Nanobody substitutions against a bacterial eL8/eL30/eS12/Gadd45 domain protein

The target is a bacterial ribosomal protein eL8/eL30/eS12/Gadd45 domain-containing protein, possibly just one domain of it: MSNRTRRRLRLRPTLPSTKRSRVKAKRRAETLRLLGLARRAGAVAPGTDAARRSVRRGEARLVLMAGDASGVQLDKIRKELKKRPIPQAILGDRATLGAAIGKAPLAAVAVTDESFATRLLQDLEHEIEVASDVEGQR

The starting binder is a nanobody, numbered sequentially along its chain: QVQLQESGGGLVEAGGSLRLSCLGSGLISDFLFVGWFRQAPGKEREFVASIKIRGGSTNYADSVKGRFTISRDNAKNTVYLQMSSLKPEDTAVYYCAGYGTRFGVVWGQGTQVTVSS

Structure prediction before any mutation:
């Protein structure tokens, strides 16, 4: 019997959007794994200060922020991003983002390699924002 | 390789309107998004508006919401910024900029917008 049947029995689905939720969770897990590969390849500036520096230096290709990061922590990097058309997205929470790259909880991470950023952007297509106050996605 | 060129700037009275155009030397459809930034004398450059090329979703700075509209015309390979209800505070050099996965960030040369009181 298919794995789909077993998963339905364990999940006890009750809502029409359950399939959409699983697809979104799978895509997020794949994106986080790719971020881990980028870290091991030296293509990541982890943490708000390192990410901010990489944006200022023109090295950042993509900035990922935790959904539960404090506004105060993110304000400094958002100020730099308002000056530049660098893509940004919310990816997980601080614990999830830190774990993806083998570190303690982090508010932000910059991806500094074009190839990794391109692959990550493909996964994040519908969640990408540019150089603005992302109030609904804190 | 890919270049962006702004046009449509000029002098306009407060309350007036202008439409800026951003023409690409390559296909606009190759960008993930295109946006407008502006820089007033003595100030840092700031975001104005952006549009995702696929899907057409838009985003605006709070200072321009309700007055400016960003749009695209893929057939003409152009992104527009319709500016209405202009204020002296909107005076700046306006830059078109875009991001594409094959070429990174691309900036235009800028076009001056001057709003007189």
């Amino acid at each position: 019997m298919s794995n789909r049947t077993r998963r339905r029995l364990r999940l006890r689905p009750t809502l029409p959007s359950t399939k959409r939720s699983r697809v979104k969770a799978k895509r997020r897990a794949e994106t986080l794994r790719l971020l881990g590969l980028a870290r091991r390849a030296g293509a990541v500036a982890p943490g708000t200060d390192a990410a901010r520096r990489s944006v200022r230096r023109g090295e950042a290709r993509l900035v990922l922020m935790a959904g539960d990061a404090s506004g105060v922590q993110l304000d400094k990097i958002r100020k730099e991003l308002k000056k530049r058309p660098i893509p940004q997205a919310i990816l997980g929470d601080r614990a999830t983002l830190g774990a993806a790259i083998g570190k303690a909880p982090l508010a932000a991470v910059a991806v500094t390699d074009e190839s990794f950023a391109t692959r990550l952007l493909q996964d994040l297509e519908h969640e990408i924002e540019v150089a603005s106050d992302v109030e609904g996605q804190r | 390789q890919v270049q962006l060129q702004e046009s449509g700037g000029g002098l306009v009275e407060a309350g007036g309107s202008l439409r800026l155009s951003c023409l690409g030397s390559g296909l606009i459809s190759d960008f993930l998004f295109v946006g407008w930034f502006r820089q007033a004398p003595g100030k840092e450059r700031e975001f104005v508006a952006s549009i995702k090329i696929r899907g057409g979703s838009t985003n605006y700075a709070d200072s321009v919401k309700g007055r400016f509209t960003i749009s695209r015309d893929n057939a003409k390979n152009t992104v527009y910024l319709q500016m209405s209800s202009l204020k002296p505070e909107d005076t700046a050099v306006y830059y078109c900029a875009g991001y594409g996965t094959r070429f990174g960030v691309v900036w235009g040369q800028g076009t001056q917008v001057t709003v007189s009181s």

Structures and outcomes are computed rather than measured, with each substitution judged from its predicted interface.

The first variant changes binder Phe33 to Asp. In the starting design, this CDR1 phenylalanine rests against target Pro85, Pro87, Ile128 and Val130. The variant scores far below the start, which remains the incumbent, the best design so far. No reliable binding arrangement emerges. The likely reason is that a short, charged side chain covers little of this nonpolar patch and is costly to bury there.

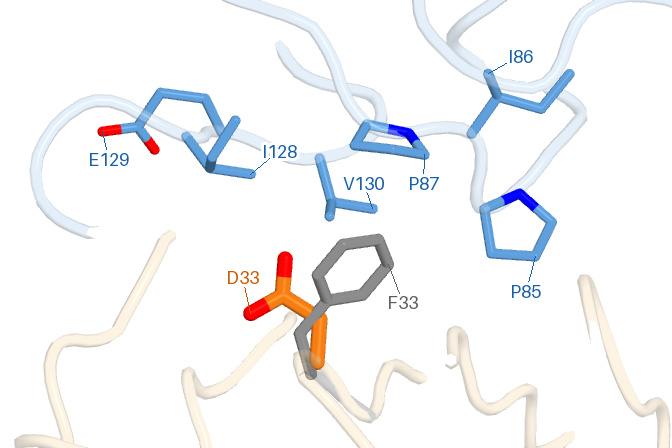
Phe33 to Asp near target Pro85, Pro87, Ile128 and Val130, with the old side chain gray, the new one orange and target residues blue. Dashes in these pictures mark polar contacts in a single prediction; the discussion ignores those that don't recur across predictions.

Next, binder Tyr99 in CDR3 goes to Phe. The tyrosine lies against target Pro87 and Leu121. The predicted effect is strongly negative, and the nanobody can no longer be placed with confidence. Only the hydroxyl has been removed, which suggests that it matters, perhaps as a hydrogen-bond donor, although the starting contacts do not explain so large a loss.

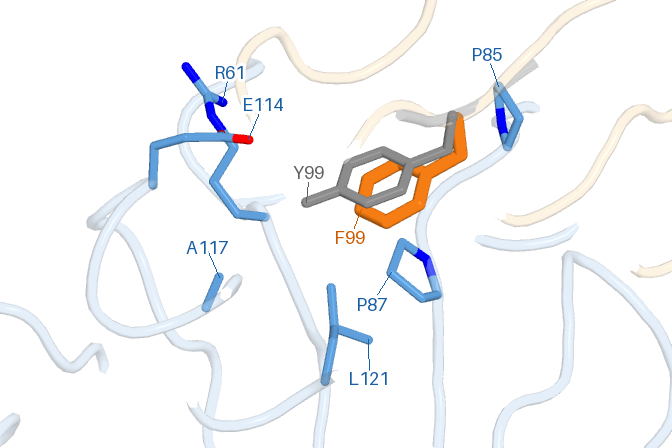
Tyr99 to Phe, with target Arg61, Pro87 and Leu121.

Also in CDR3, binder Thr101 to Ile replaces a residue that touches target Thr118. This variant scores above the start and becomes the incumbent. Ile101 makes a backbone hydrogen bond to Thr118 and reaches Leu121 and Gln122 on the same target helix, while binder Leu32 gains contact with target Ile128. Isoleucine keeps threonine's branched shape but is larger and nonpolar, so it probably covers the helix surface around Leu121 better.

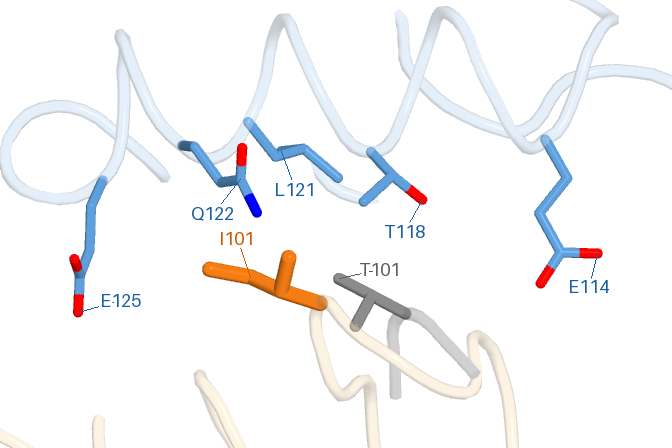
Thr101 to Ile beside target Thr118, Leu121 and Gln122.

Binder Ile101 to Lys then alters the side chain lying on target Leu121 and Gln122. The result is a far poorer predicted binder, with no dependable model of the complex, and Ile101 stays. Lysine is long enough to reach the helix, but its flexibility and charge may suit this spot less than a compact hydrophobic group does.

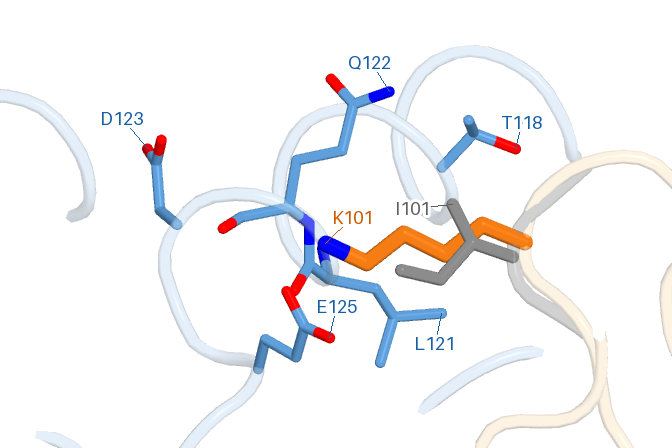
Ile101 to Lys, with target Thr118, Leu121, Gln122 and Glu125.

The following variant pairs binder Val34 to Ile with Ile101 to Lys. Val34 in CDR1 has no consistent target contact, whereas Ile101 sits on the helix at target Thr118, Leu121 and Gln122. The pair scores far below the incumbent and has no convincing placement. Lys101 is enough to cause such a loss alone, so all that can be said of Ile34 is that it does not rescue it.

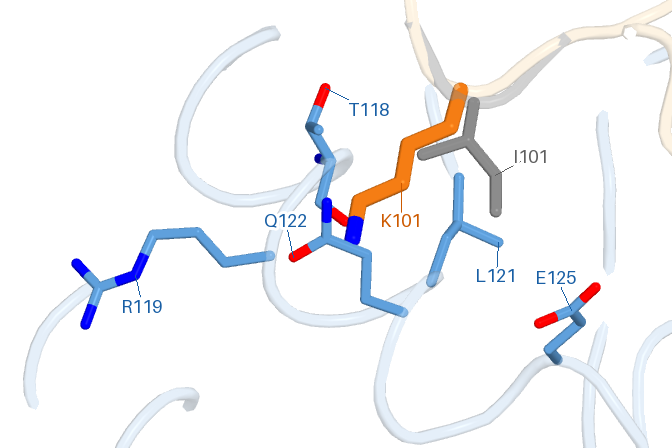
The Ile101 to Lys part of the pair, near target Thr118, Leu121 and Gln122.

In CDR2, binder Arg54 goes to Lys. The arginine forms a salt bridge with target Glu125. The substitution is predicted to be harmless but brings no clear gain, so the incumbent keeps Arg54. Lys54 forms the same salt bridge, suggesting that either positively charged side chain can serve this glutamate.

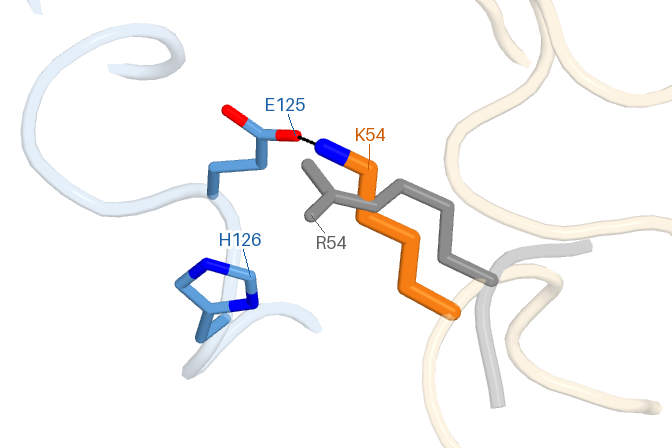
Arg54 to Lys beside target Glu125 and His126.

Binder Arg54 to His changes the same partner of target Glu125. This variant scores below the incumbent. His54 has no lasting contact with the target, plausibly because histidine is shorter and mostly uncharged at neutral pH. Other contacts shift too: binder Leu32 trades target Ile128 for Leu121, binder Ile101 trades packing against target Gln122 for Thr118, and binder Tyr99 gains a hydrogen bond to the backbone of target Arg61. These shifts apparently do not make up for the missing salt bridge.

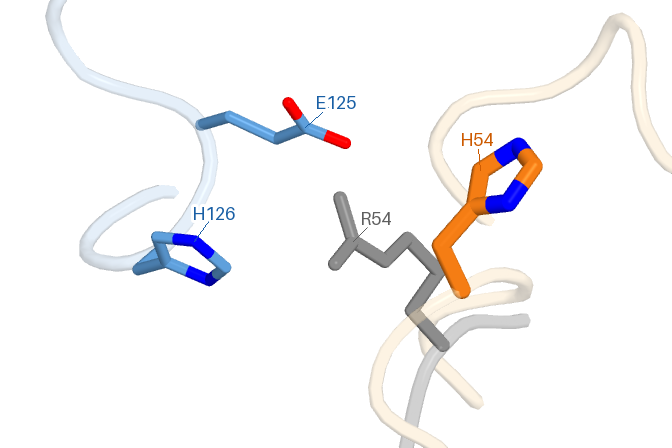
Arg54 to His, with target Glu125 and His126.

Binder Phe33 to Val and Tyr99 to Leu come together in the next variant. Both original rings touch target Pro87, with Phe33 also covering Pro85, Ile128 and Val130, and Tyr99 reaching Leu121. The combination is predicted to be very harmful, and the binding arrangement becomes uncertain. Both replacements are hydrophobic, so nonpolar character alone seems insufficient at one or both positions, though their effects cannot be separated.

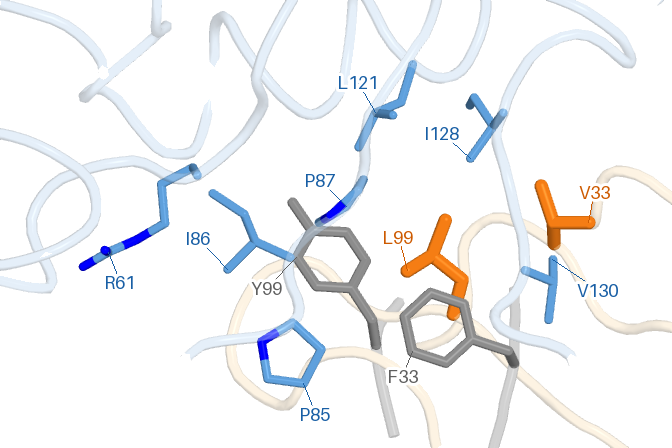
Phe33 to Val and Tyr99 to Leu among target Pro85, Pro87, Leu121, Ile128 and Val130.

Another pair, binder Tyr99 to Val and Ile101 to Ser, changes the CDR3 residues that share target Leu121 and extend to Pro87 and Gln122 respectively. It scores far below the incumbent. There is no trustworthy complex from which to read new contacts. Shortening both side chains probably removes much of the cover over Leu121, but neither substitution can be assigned the loss alone.

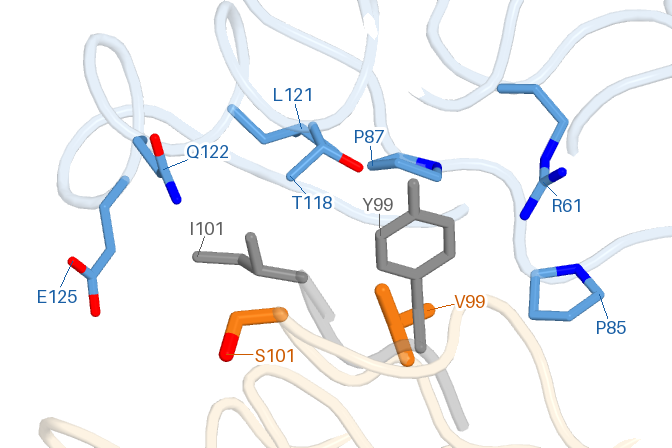
Tyr99 to Val and Ile101 to Ser, with target Pro87, Thr118, Leu121 and Gln122.

Binder Phe33 to Met returns to the ring that sits among target Pro85, Pro87, Ile128 and Val130. The predicted effect is large and negative, leaving the nanobody without a well-defined position. Methionine is nonpolar and fairly close to phenylalanine in size, so this single substitution suggests that the patch favors a flat, rigid ring. Aromatic faces often pack well against prolines.

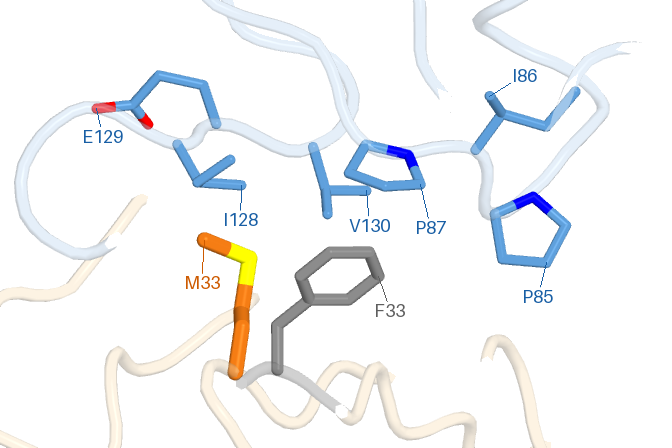
Phe33 to Met near target Pro85, Pro87, Ile128 and Val130.

At the end of CDR2, binder Asn59 goes to Tyr. In the incumbent, the asparagine hydrogen-bonds to the backbone of target Val130 and Ala131. The variant is a poorer predicted binder. Tyr59 instead hydrogen-bonds to target Glu129 and lies against Glu129 and Val134. Binder Lys52 also gains a hydrogen bond to the backbone of target His126, and binder Leu32 loses contact with target Glu125. The new contacts seem to be worth less than a short amide holding the backbone of this target loop.

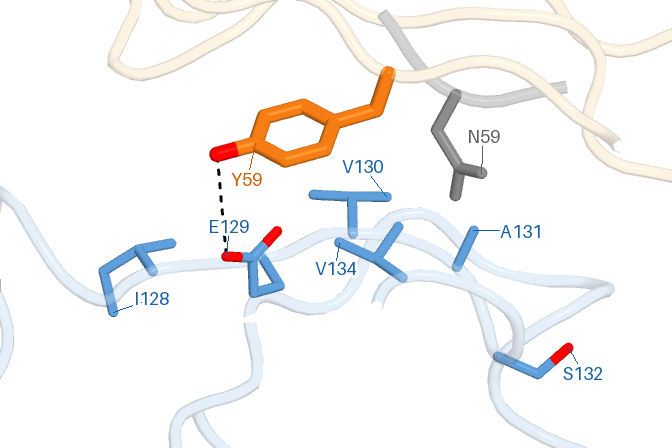
Asn59 to Tyr alongside target Glu129, Val130, Ala131 and Val134.

Binder Asn59 to Gln lengthens by one carbon the side chain that bonds to target Val130 and Ala131. It scores about level with the incumbent, which retains Asn59. Gln59 only grazes target Glu129, Val130 and Ser132, while binder Ile101 gains packing against target Thr118 and binder Leu32 loses target Glu125. The backbone hydrogen bonds therefore appear dispensable here, perhaps because a modest polar side chain still fits or because the added packing compensates.

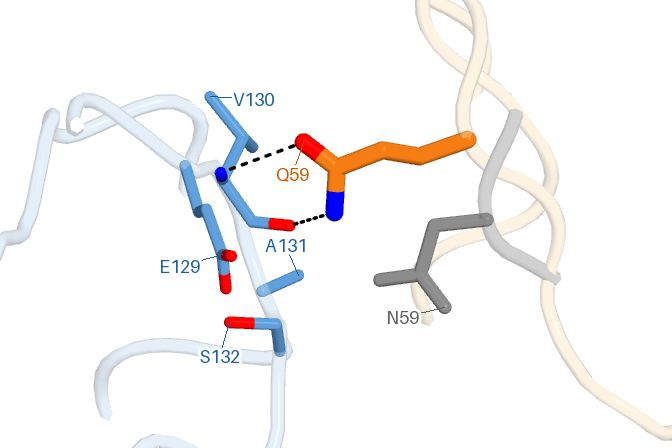
Asn59 to Gln, with target Glu129, Val130, Ala131 and Ser132.

The next variant combines binder Asn59 to Phe with Phe103 to Met. Asn59 holds the target backbone at Val130 and Ala131, and Phe103 in CDR3 has no stable target contact. Together the substitutions are predicted to be very harmful, and no reliable complex results. A ring with no polar group may fit poorly beside the loop, or Phe103 may help shape CDR3. This variant cannot distinguish the two.

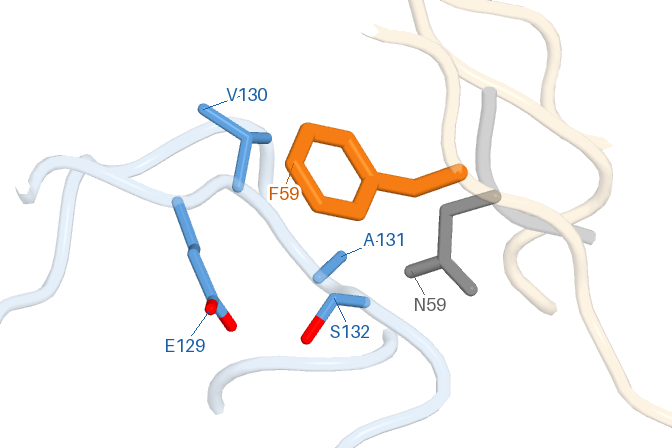
The Asn59 to Phe part of the pair, near target Glu129, Val130 and Ala131.

Binder Arg54 to Lys is now paired with Val105 to Pro. Arg54 makes the salt bridge to target Glu125, and Val105 in CDR3 touches target Pro85. This variant scores far above the incumbent and replaces it, carrying both substitutions forward. Lys54 keeps the salt bridge and also lies against Glu125, while Pro105 makes only light contact with target Arg61 and Pro85. Binder Tyr99 now rests against Arg61 and hydrogen-bonds to its backbone, and binder Leu32 loses contact with Glu125.

Since Lys54 alone is neutral in the same background, the gain probably comes from Pro105, by itself or together with the lysine. Its own faint contacts hardly explain the effect. Proline restricts the backbone, and it may hold CDR3 in a shape that seats Tyr99 better.

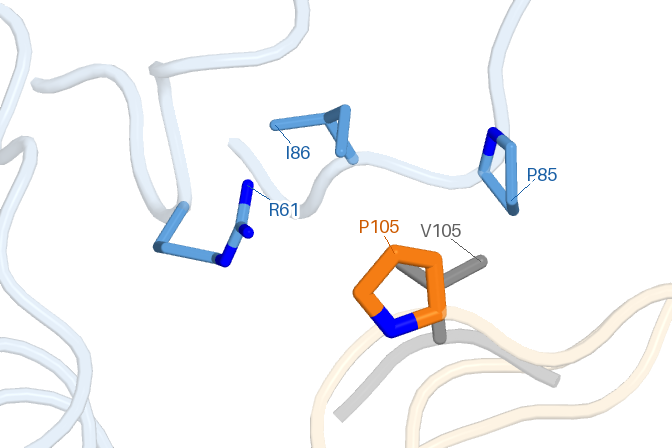
The Val105 to Pro part of the pair, with target Arg61, Pro85 and Ile86.

On this new incumbent, binder Asn59 goes to His. Here the asparagine hydrogen-bonds to the backbone of target Val130. The predicted effect is negative, so Asn59 stays. His59 bonds to target Glu129 instead, much as tyrosine does. Taken with the neutral glutamine result, this suggests that amides suit the space beside the loop better than rings do.

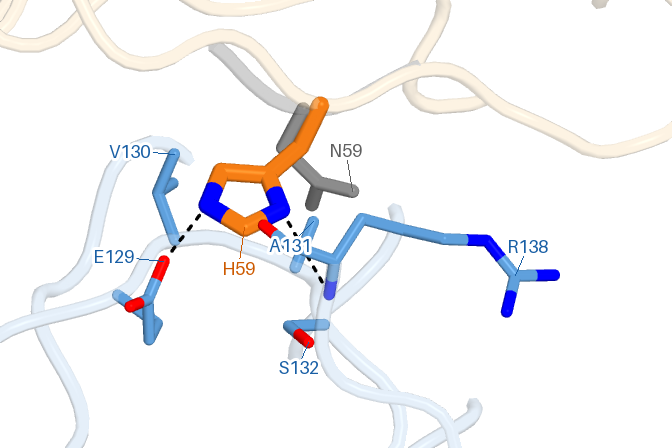
Asn59 to His beside target Glu129, Val130 and Ala131.

Binder Phe33 to Leu is then combined with Lys52 to Ser. Phe33 currently touches target Pro85, Pro87 and Val130, while Lys52 in CDR2 hydrogen-bonds to the backbone of target Ile128 and forms a salt bridge with Glu129. The variant is a much poorer predicted binder and cannot be positioned reliably. Losing the ring would fit the earlier results at position 33, but serine also lacks lysine's reach and charge, so either substitution or both may be responsible.

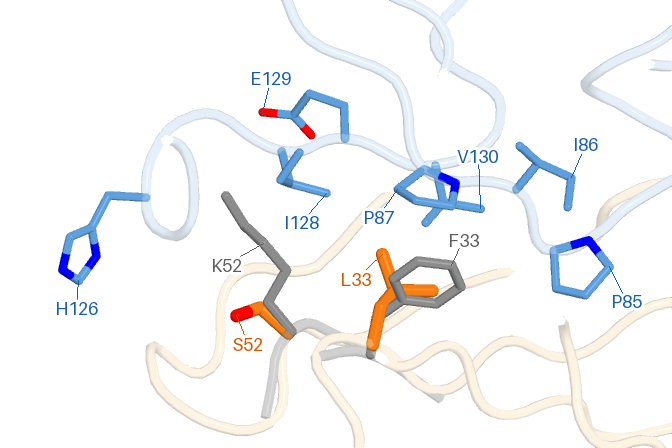
Phe33 to Leu and Lys52 to Ser, with target Pro85, Pro87, Ile128, Glu129 and Val130.

Binder Gly55 to Ser changes a CDR2 residue with no persistent target contact. The substitution is predicted to be helpful, and the variant becomes the incumbent. Ser55 makes no regular contact either, but binder Gly104 gains a backbone hydrogen bond to target Glu114, and binder Trp107 gains contact with target Arg84. Serine may reduce the flexibility of CDR2, though the contacts do not show how that would produce gains elsewhere.

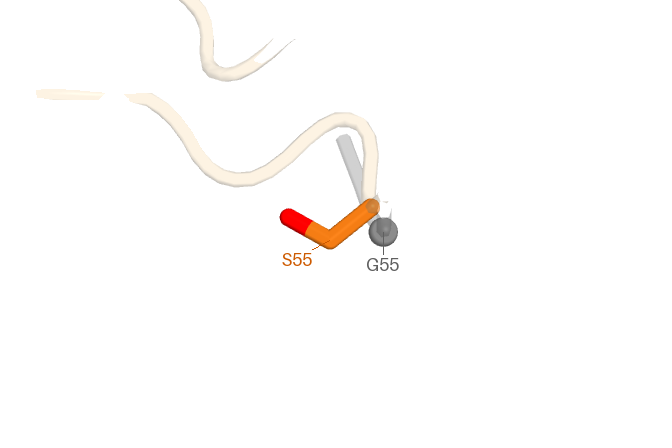
Gly55 to Ser, with no target residue near enough to be drawn.

The best design overall carries Arg54 to Lys, Gly55 to Ser, Thr101 to Ile and Val105 to Pro. It scores far above the start, and its interface is predicted with confidence.

Its sequence is: QVQLQESGGGLVEAGGSLRLSCLGSGLISDFLFVGWFRQAPGKEREFVASIKIKSGSTNYADSVKGRFTISRDNAKNTVYLQMSSLKPEDTAVYYCAGYGIRFGPVWGQGTQVTVSS

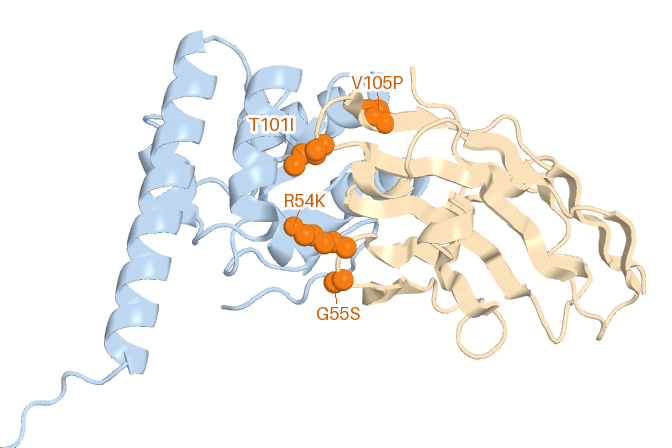
The final complex, with the target pale blue, the binder pale orange and the side chains that differ from the start as orange spheres.

Against this target, the predictions favor an aromatic and hydrophobic core. Binder Phe33 covers target Pro85, Pro87, Ile128 and Val130, and binder Tyr99, with its hydroxyl intact, spans target Arg61, Pro87 and Leu121. Beside them, a branched nonpolar residue at binder position 101 suits the target helix at Thr118, Leu121 and Gln122. Binder framework residues Phe37, Glu44, Arg45, Phe47 and Trp107 engage the target stretch from Lys82 to Pro85, but no variant tests their importance.

Around that core, the predictions favor lysine or arginine at binder position 54, opposite target Glu125, and an amide at position 59, beside target Val130. Binder Lys52 pairs with target Glu129, although its contribution is never isolated. Binder Pro105 and Ser55 are also favored, possibly for their influence on loop shape. The changes to avoid, as modelled, are replacing Phe33 or Tyr99 even with similar residues, putting lysine at 101, giving up the positive charge at 54, and placing a ring at 59.